The target is an ArpU family transcriptional regulator from Limosilactobacillus.

Target sequence: MQLFPQLDKDRTFFKVQDFLYNAYPEIKRRAGSWGDYSSPTVDDMPKAPSYGNSSERRMIEHALYGSAVYAVHYAIKHCSATSQIIIKCRYFEELSNSKVKARIGYSGNDAYYSRLKSACAEFADCLEPACNYYGVPEEIIPDLHVYQKQETIRK

Starting minibinder: SDKEEILDNLWEQFGKTAQAIIHLAEKAKNTSSGKDKKRYRKTIKELAKIFNFLWKQIEKLEQ

Predicted starting complex, target first:
Amino acid sequence: MQLFPQLDKDRTFFKVQDFLYNAYPEIKRRAGSWGDYSSPTVDDMPKAPSYGNSSERRMIEHALYGSAVYAVHYAIKHCSATSQIIIKCRYFEELSNSKVKARIGYSGNDAYYSRLKSACAEFADCLEPACNYYGVPEEIIPDLHVYQKQETIRK
Amino acid sequence: SDKEEILDNLWEQFGKTAQAIIHLAEKAKNTSSGKDKKRYRKTIKELAKIFNFLWKQIEKLEQ
């Protein structure tokens, strides 16, 4: 058993990819739906009393998702230049791996995939302190690192 | 570029505004003064307008 577990780059890559592909669009939708709250039709009116009105709770929840979106932006900006290009092109512009590989000047698939996995690990590294700094709870953005279990290769 | 610098500044202001809303909401929840609670809620609504404005400006620049 290792004293210092190594990052599982493959599983971290898949977890980062799943987050950017599935979780982040939902986070962004919740942060960016202010039209419903900035249009004071129904939810801006106090109704049945509760601890904090429902309009205020929705504004606070909205701001919390806004902080999460900003934490993702901050994390990308703190990645190295090539990693920023990879993350933006692959997951925000949704370019194929083949197109991203060409844009960053890679010719070999193995080298490209290794670099992509490193970019995702770098993003996870930058995201963790960003979430801590902006008070983003783990229920919204979990730790994206996955560590290897050392399988005993005893002979 | 000037566009990236403006966008970075907008993102920073956006993050600060979101944090201010959250902190004032905690103050409103924890105060026993109805007068202060009302004042905090009014400020939250003003900050929410600024938050929405910043979000829309960021969306425009990212297009």

All structures and binding changes described here are computed predictions, not measurements.

## Round 1: F14H+N52I

In the starting binder, Phe14 (helix 1) rests against target Gly66 and Tyr70, and Asn52 (helix 2) against target Trp34. The prediction is that F14H+N52I greatly weakens binding. No reliable pose emerges. A smaller, more polar ring may suit position 14 poorly, but the two effects cannot be separated.

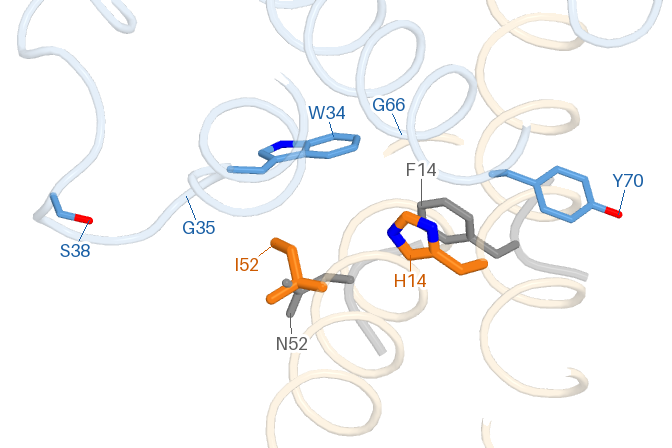
F14H+N52I near target Trp34, Gly66 and Tyr70, with old side chains gray, new ones orange and target residues blue. Only one of the repeated predictions is pictured each time, with dashes for its possible hydrogen bonds; the discussion ignores those that don't recur across predictions.

## Round 2: I21M+N52G

Binder Ile21 (helix 1) contacts target Ala63, and binder Asn52 contacts target Trp34. With I21M+N52G, the binder is expected to bind about as tightly. Met21 keeps Ala63 and reaches target Met59, while Gly52 has no lasting contact. The Trp34 contact seems dispensable, unless methionine offsets its loss.

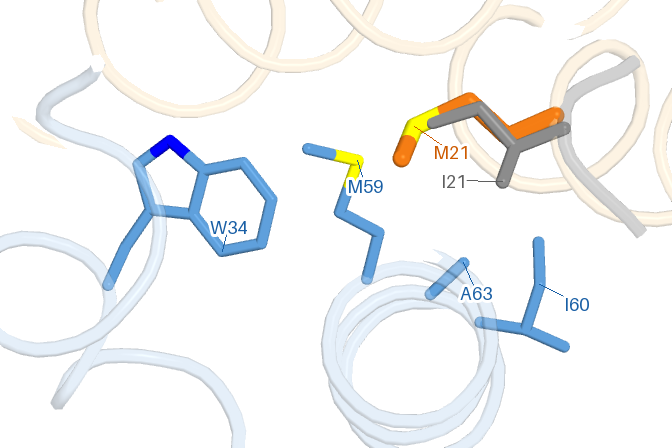
I21M near target Met59, Ile60 and Ala63.

## Round 3: A18K+N52H

Binder Ala18 (helix 1) sits against target Ala63, and binder Asn52 against target Trp34. The A18K+N52H variant is predicted to lose much of its affinity. The complex cannot be modelled with confidence. A long, charged lysine plausibly crowds a site that fits a methyl group, although His52 may contribute.

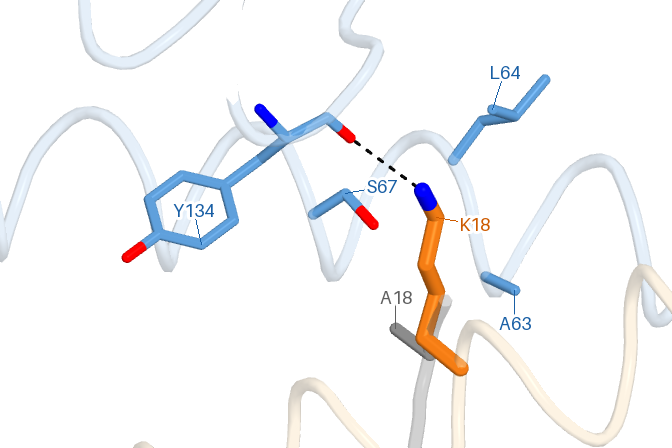
A18K near target Ala63, Leu64 and Ser67.

## Round 4: N30F

Binder Asn30, in helix 1, has no persistent contact with the target. Modelling suggests that N30F leaves binding essentially unchanged. Phe30 also finds no partner, so its added nonpolar surface apparently goes unused.

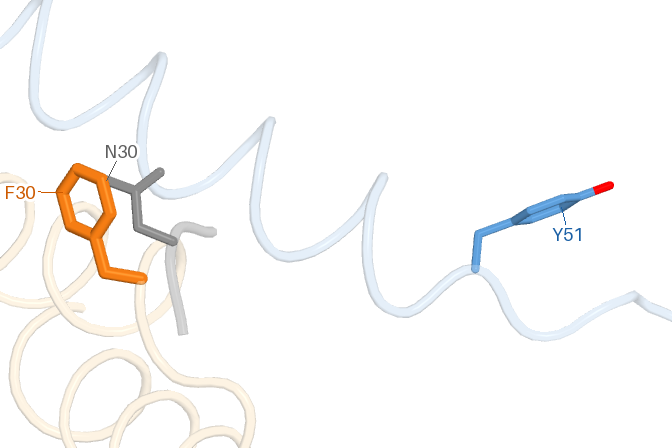
N30F with target Tyr51.

## Round 5: K29R+K45R

Binder Lys29 (helix 1) lies against target Tyr51, whereas binder Lys45 (helix 2) makes no regular contact. With K29R+K45R, binding is expected to be about as tight. Arg29 lets go of Tyr51, and Arg45 meets target Met59. Both replacements preserve charge, and the contacts exchanged may be minor or may cancel.

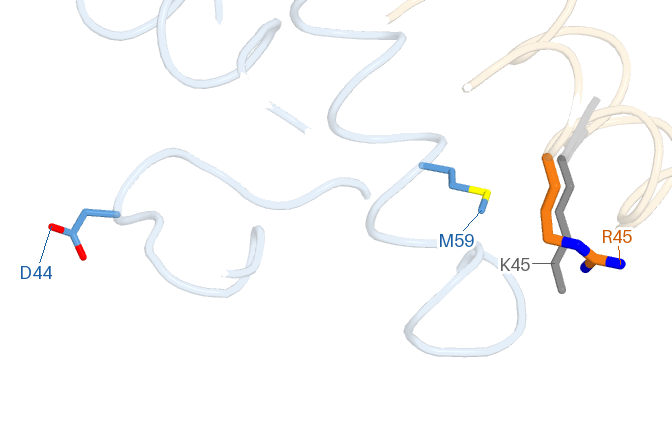
K45R near target Asp44 and Met59.

## Round 6: F14T

The ring of binder Phe14 covers target Gly66 and Tyr70. The F14T variant loses predicted affinity, and the starting design remains the incumbent. Thr14 holds neither contact. Glycine leaves a shallow hollow on a helix surface, which threonine is probably too short to fill.

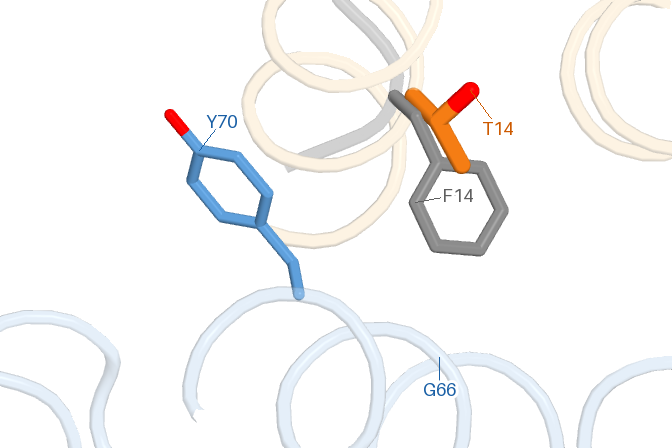
F14T near target Gly66 and Tyr70.

## Round 7: A48N

Binder Ala48, in helix 2, only grazes target Met59. The prediction is that A48N strengthens binding, and this variant becomes the incumbent. Asn48 settles against Met59. Its extra length likely closes a gap, while its amide can tolerate exposure to water.

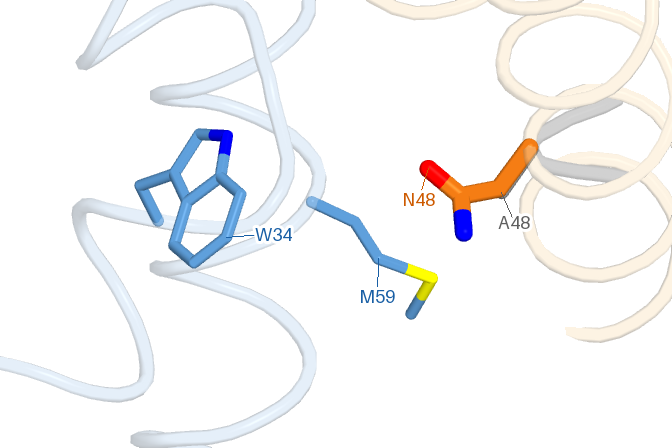
A48N near target Trp34 and Met59.

## Round 8: W11E

Binder Trp11, in helix 1, spans target Val69, Tyr70 and His73. With W11E, the binder is expected to bind far less tightly. Glu11 touches and hydrogen-bonds to His73 and forms a salt bridge with target Lys28, but loses Val69 and Tyr70. The pose shifts, bringing binder Glu4 close to the like-charged target Glu93 and loosening several helix 2 contacts. The new polar pairings evidently cannot replace the broad indole surface.

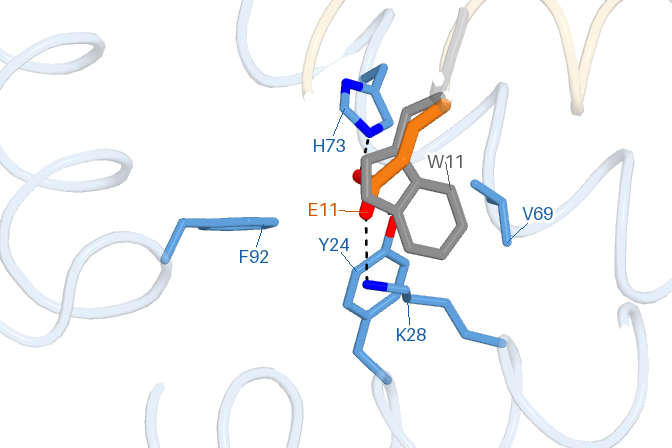
W11E near target Lys28, Val69 and His73, with the old binder superimposed on the new pose.

## Round 9: F14A

This replacement removes the binder ring that lies over target Gly66 and Tyr70. The F14A variant is predicted to suffer a large loss of affinity. Ala14 reaches neither residue, and binder Phe51 loses target Ala63. A new salt bridge from binder Glu62 to target Lys28 does not make up the difference. Phe14 may both fill space and support neighboring packing.

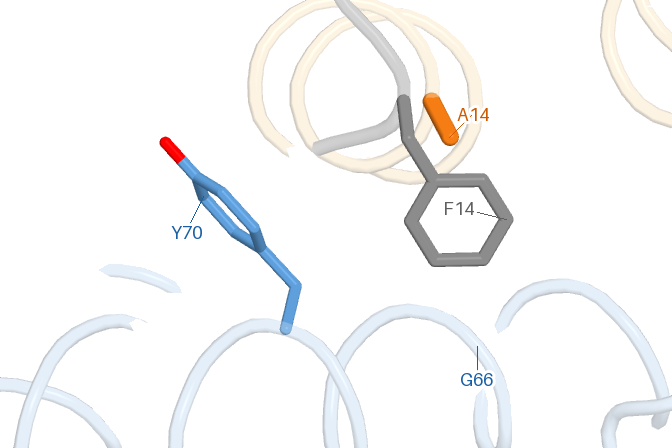
F14A near target Gly66 and Tyr70.

## Round 10: F14I

Here the binder's Phe14, which contacts target Gly66 and Tyr70, gives way to a branched hydrophobic residue. Modelling indicates that F14I weakens binding. Ile14 only brushes Gly66, and binder Phe51 again loses target Ala63, although helix 1 gains contacts elsewhere. Hydrophobicity alone seems insufficient without the reach and flatness of the phenyl ring.

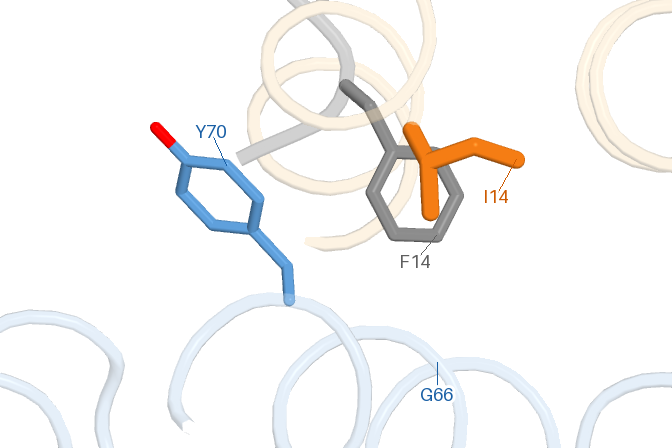
F14I near target Gly66 and Tyr70.

## Round 11: F51I

Binder Phe51, in helix 2, lies across target His62, Ala63 and Gly66. With F51I, the binder is expected to bind less tightly. Ile51 retains none of these contacts, suggesting that this side of the Gly66 hollow also needs a long, flat side chain.

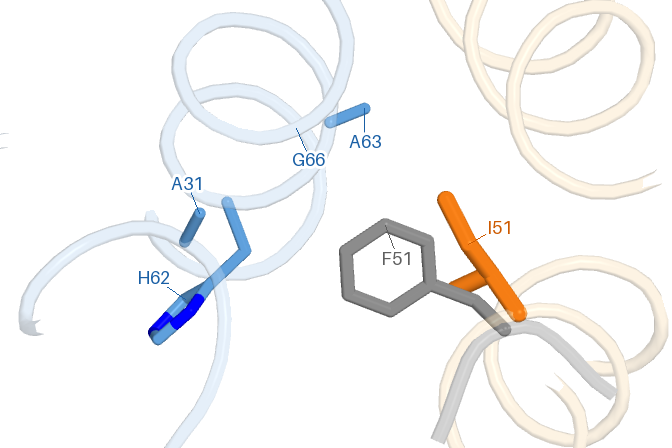
F51I near target His62, Ala63 and Gly66.

## Round 12: I21W

Binder Ile21 rests on target Ala63. The I21W variant shows a steep drop in predicted affinity. No dependable pose is obtained, so the cause is uncertain. Flexible methionine was accommodated in round 2, and the rigid indole may simply be too bulky.

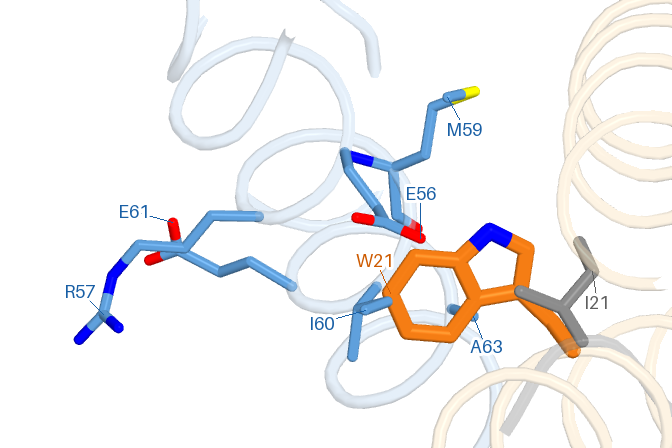
I21W near target Met59, Ile60 and Ala63, with the variant superimposed on the earlier design's pose.

## Round 13: E12D

Binder Glu12, in helix 1, makes only glancing contact with target Tyr70. The prediction is that E12D leaves binding about the same. Asp12 keeps both the charge and the marginal contact, as might be expected at a peripheral position.

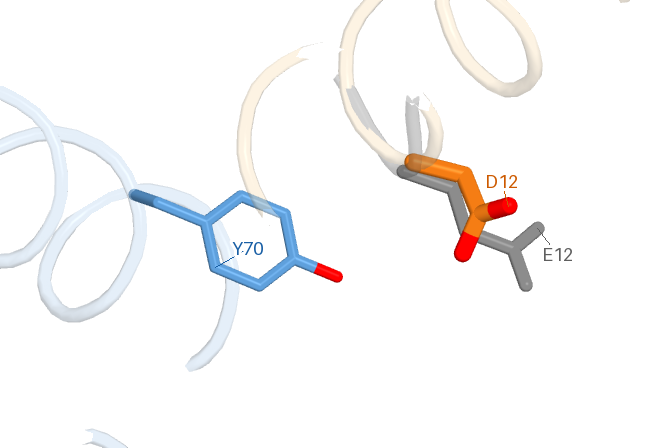
E12D with target Tyr70.

## Round 14: N48L

The incumbent's Asn48 lies against target Met59. With N48L, binding is expected to be less tight, so asparagine stays. Leu48 still contacts Met59, but binder Gln19, on the other helix, loses its hydrogen bonds to target Ser67 and the Tyr134 backbone. The bulkier leucine may nudge the binder out of alignment, although the local contacts do not explain the loss.

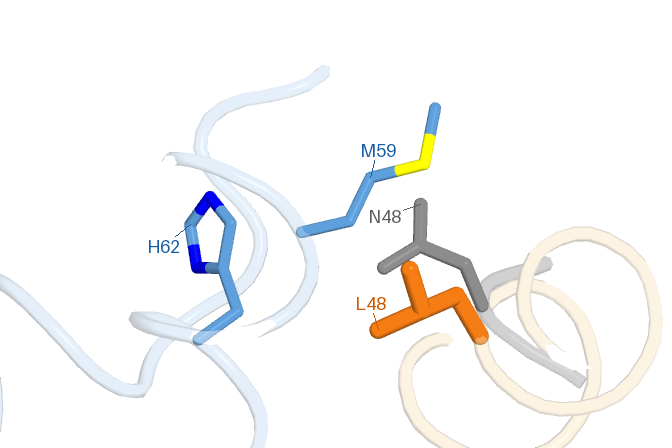
N48L near target Met59 and His62.

## Round 15: A18G

The methyl group of binder Ala18 meets target Ala63. The A18G variant is predicted to lose a great deal of affinity. Gly18 only skims target Ala63 and Ser67. Binder Gln19 trades its usual hydrogen bonds for one to the backbone of target Tyr133. Removing the methyl probably leaves a void, and glycine may also loosen the helix.

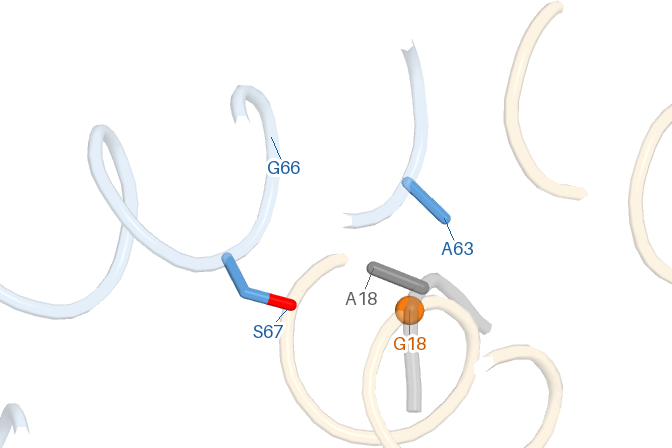
A18G near target Ala63, Gly66 and Ser67.

## Round 16: G15I

Binder Gly15, in helix 1, scarcely reaches target Tyr70. Modelling indicates that G15I greatly strengthens binding, making this variant the incumbent. Ile15 nestles against target Ser67, Tyr70 and Tyr134, although binder Trp55 loses target Ala31 and Gly32. The likely explanation is that a hydrophobic side chain now fills vacant space between two tyrosines.

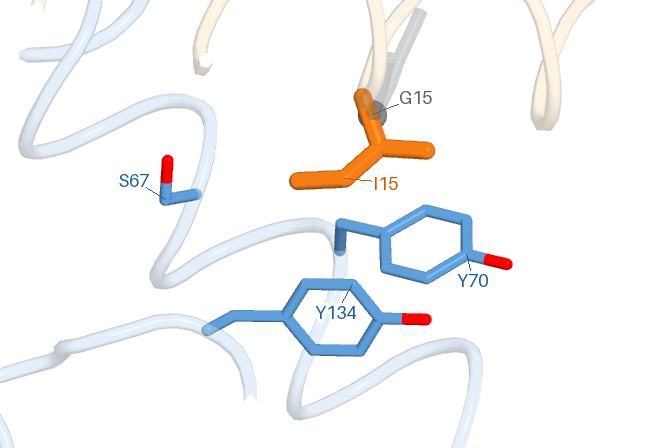
G15I near target Ser67, Tyr70 and Tyr134.

## Round 17: W55F

Binder Trp55, in helix 2, now contacts target Lys28 and Val69. With W55F, the binder is expected to bind about as tightly, and the replacement is not adopted here. Phe55 keeps Lys28 and exchanges Val69 for target Ala31 and Gly32. Either aromatic ring appears able to cover this patch.

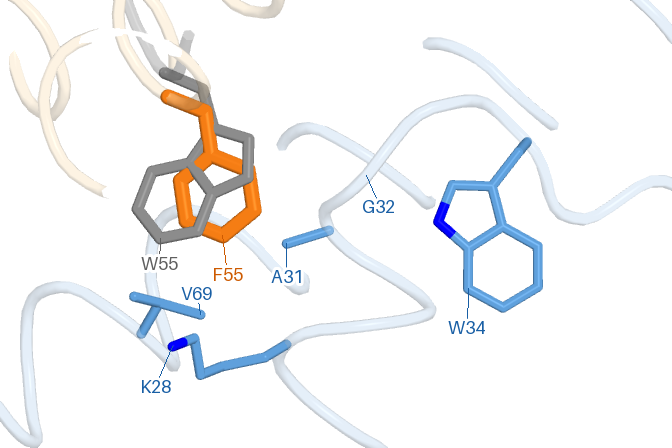
W55F near target Lys28, Ala31, Gly32 and Val69.

## Round 18: A25G+W55F

Binder Ala25 (helix 1) touches target Ile60, and binder Trp55 touches target Lys28 and Val69. The A25G+W55F variant gains predicted affinity and becomes the incumbent. Gly25 only grazes target Glu56 and Ile60, but binder Ile21 now reaches Ile60, while Phe55 lies on target Ala31 and Gly32. Since W55F alone was neutral, the gain points to A25G, by itself or in combination. Losing the methyl may let helix 1 approach more closely.

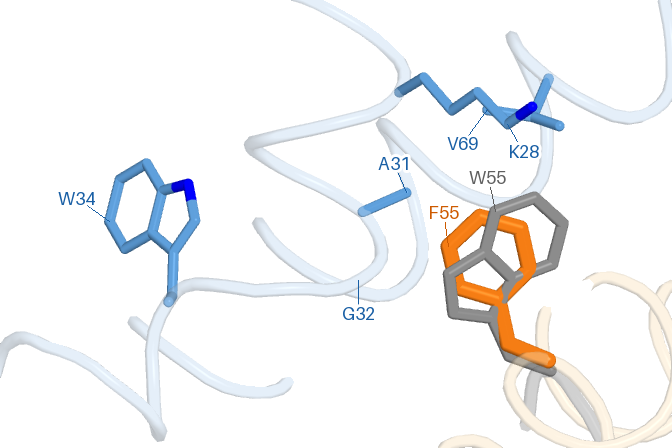
The W55F replacement near target Lys28, Ala31, Gly32 and Val69.

## Round 19: I15G+F51L

Binder Ile15 contacts target Ser67, Tyr70 and Tyr134, and binder Phe51 covers target His62, Ala63 and Gly66. The prediction is that I15G+F51L greatly weakens binding, so neither is kept. Gly15 retains only a faint Tyr70 contact, and Leu51 misses Gly66. A new hydrogen bond from binder Asn52 to target His62 does not compensate. Reversing the gain of round 16 probably accounts for much of the loss, but the share due to F51L is unknown.

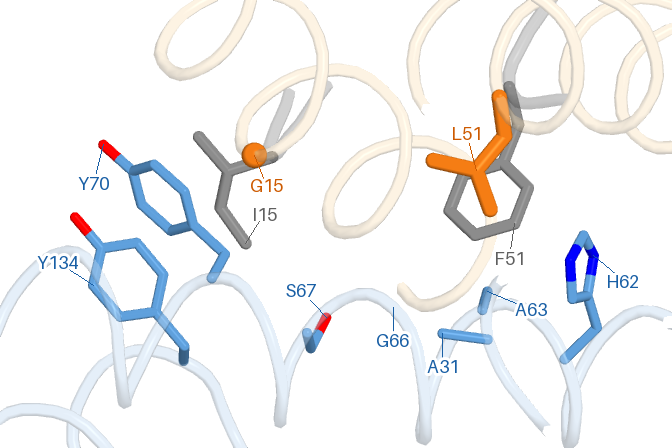
I15G+F51L near target His62, Ala63, Gly66, Ser67, Tyr70 and Tyr134.

## Final design and target preferences

The best design is the round 18 incumbent, G15I+A25G+A48N+W55F, which is predicted to bind far more tightly than the starting binder.

Final sequence: SDKEEILDNLWEQFIKTAQAIIHLGEKAKNTSSGKDKKRYRKTIKELNKIFNFLFKQIEKLEQ

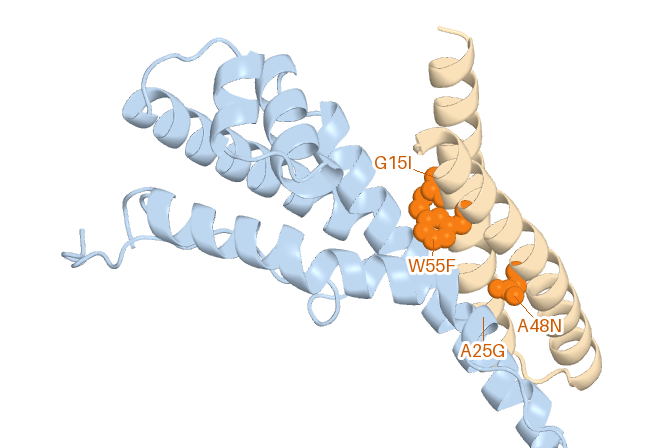
The final complex, with the target pale blue, the binder pale orange and side chains that differ from the start as orange spheres.

The predictions favor close, largely nonpolar packing along the target helix running from Met59 to His73. On the binder, this means tryptophan at position 11 over target Val69, Tyr70 and His73, phenylalanines at 14 and 51 around target Gly66, and isoleucine at 15 between target Tyr70 and Tyr134. Near target Ala63, size appears critical: binder position 18 favors alanine, and 21 takes isoleucine or probably methionine.

Toward the edges, the predictions favor asparagine over alanine or leucine at binder position 48, beside target Met59, and glycine at 25, at least alongside Phe55. Position 55 accepts either aromatic tested. Binder Gln19 hydrogen-bonds to target Ser67 and Tyr134, and salt bridges join binder Asp8 and Arg41 to target Lys77 and Glu56, respectively, though none of these binder residues was varied.

The predictions disfavor trading Trp11 for a charge, shrinking Phe14 or Phe51, leaving binder position 15 or 18 without a side chain, and forcing bulk into 21 or probably 18. The replacements tried at peripheral binder positions 12, 29, 30 and 45 offer little predicted benefit.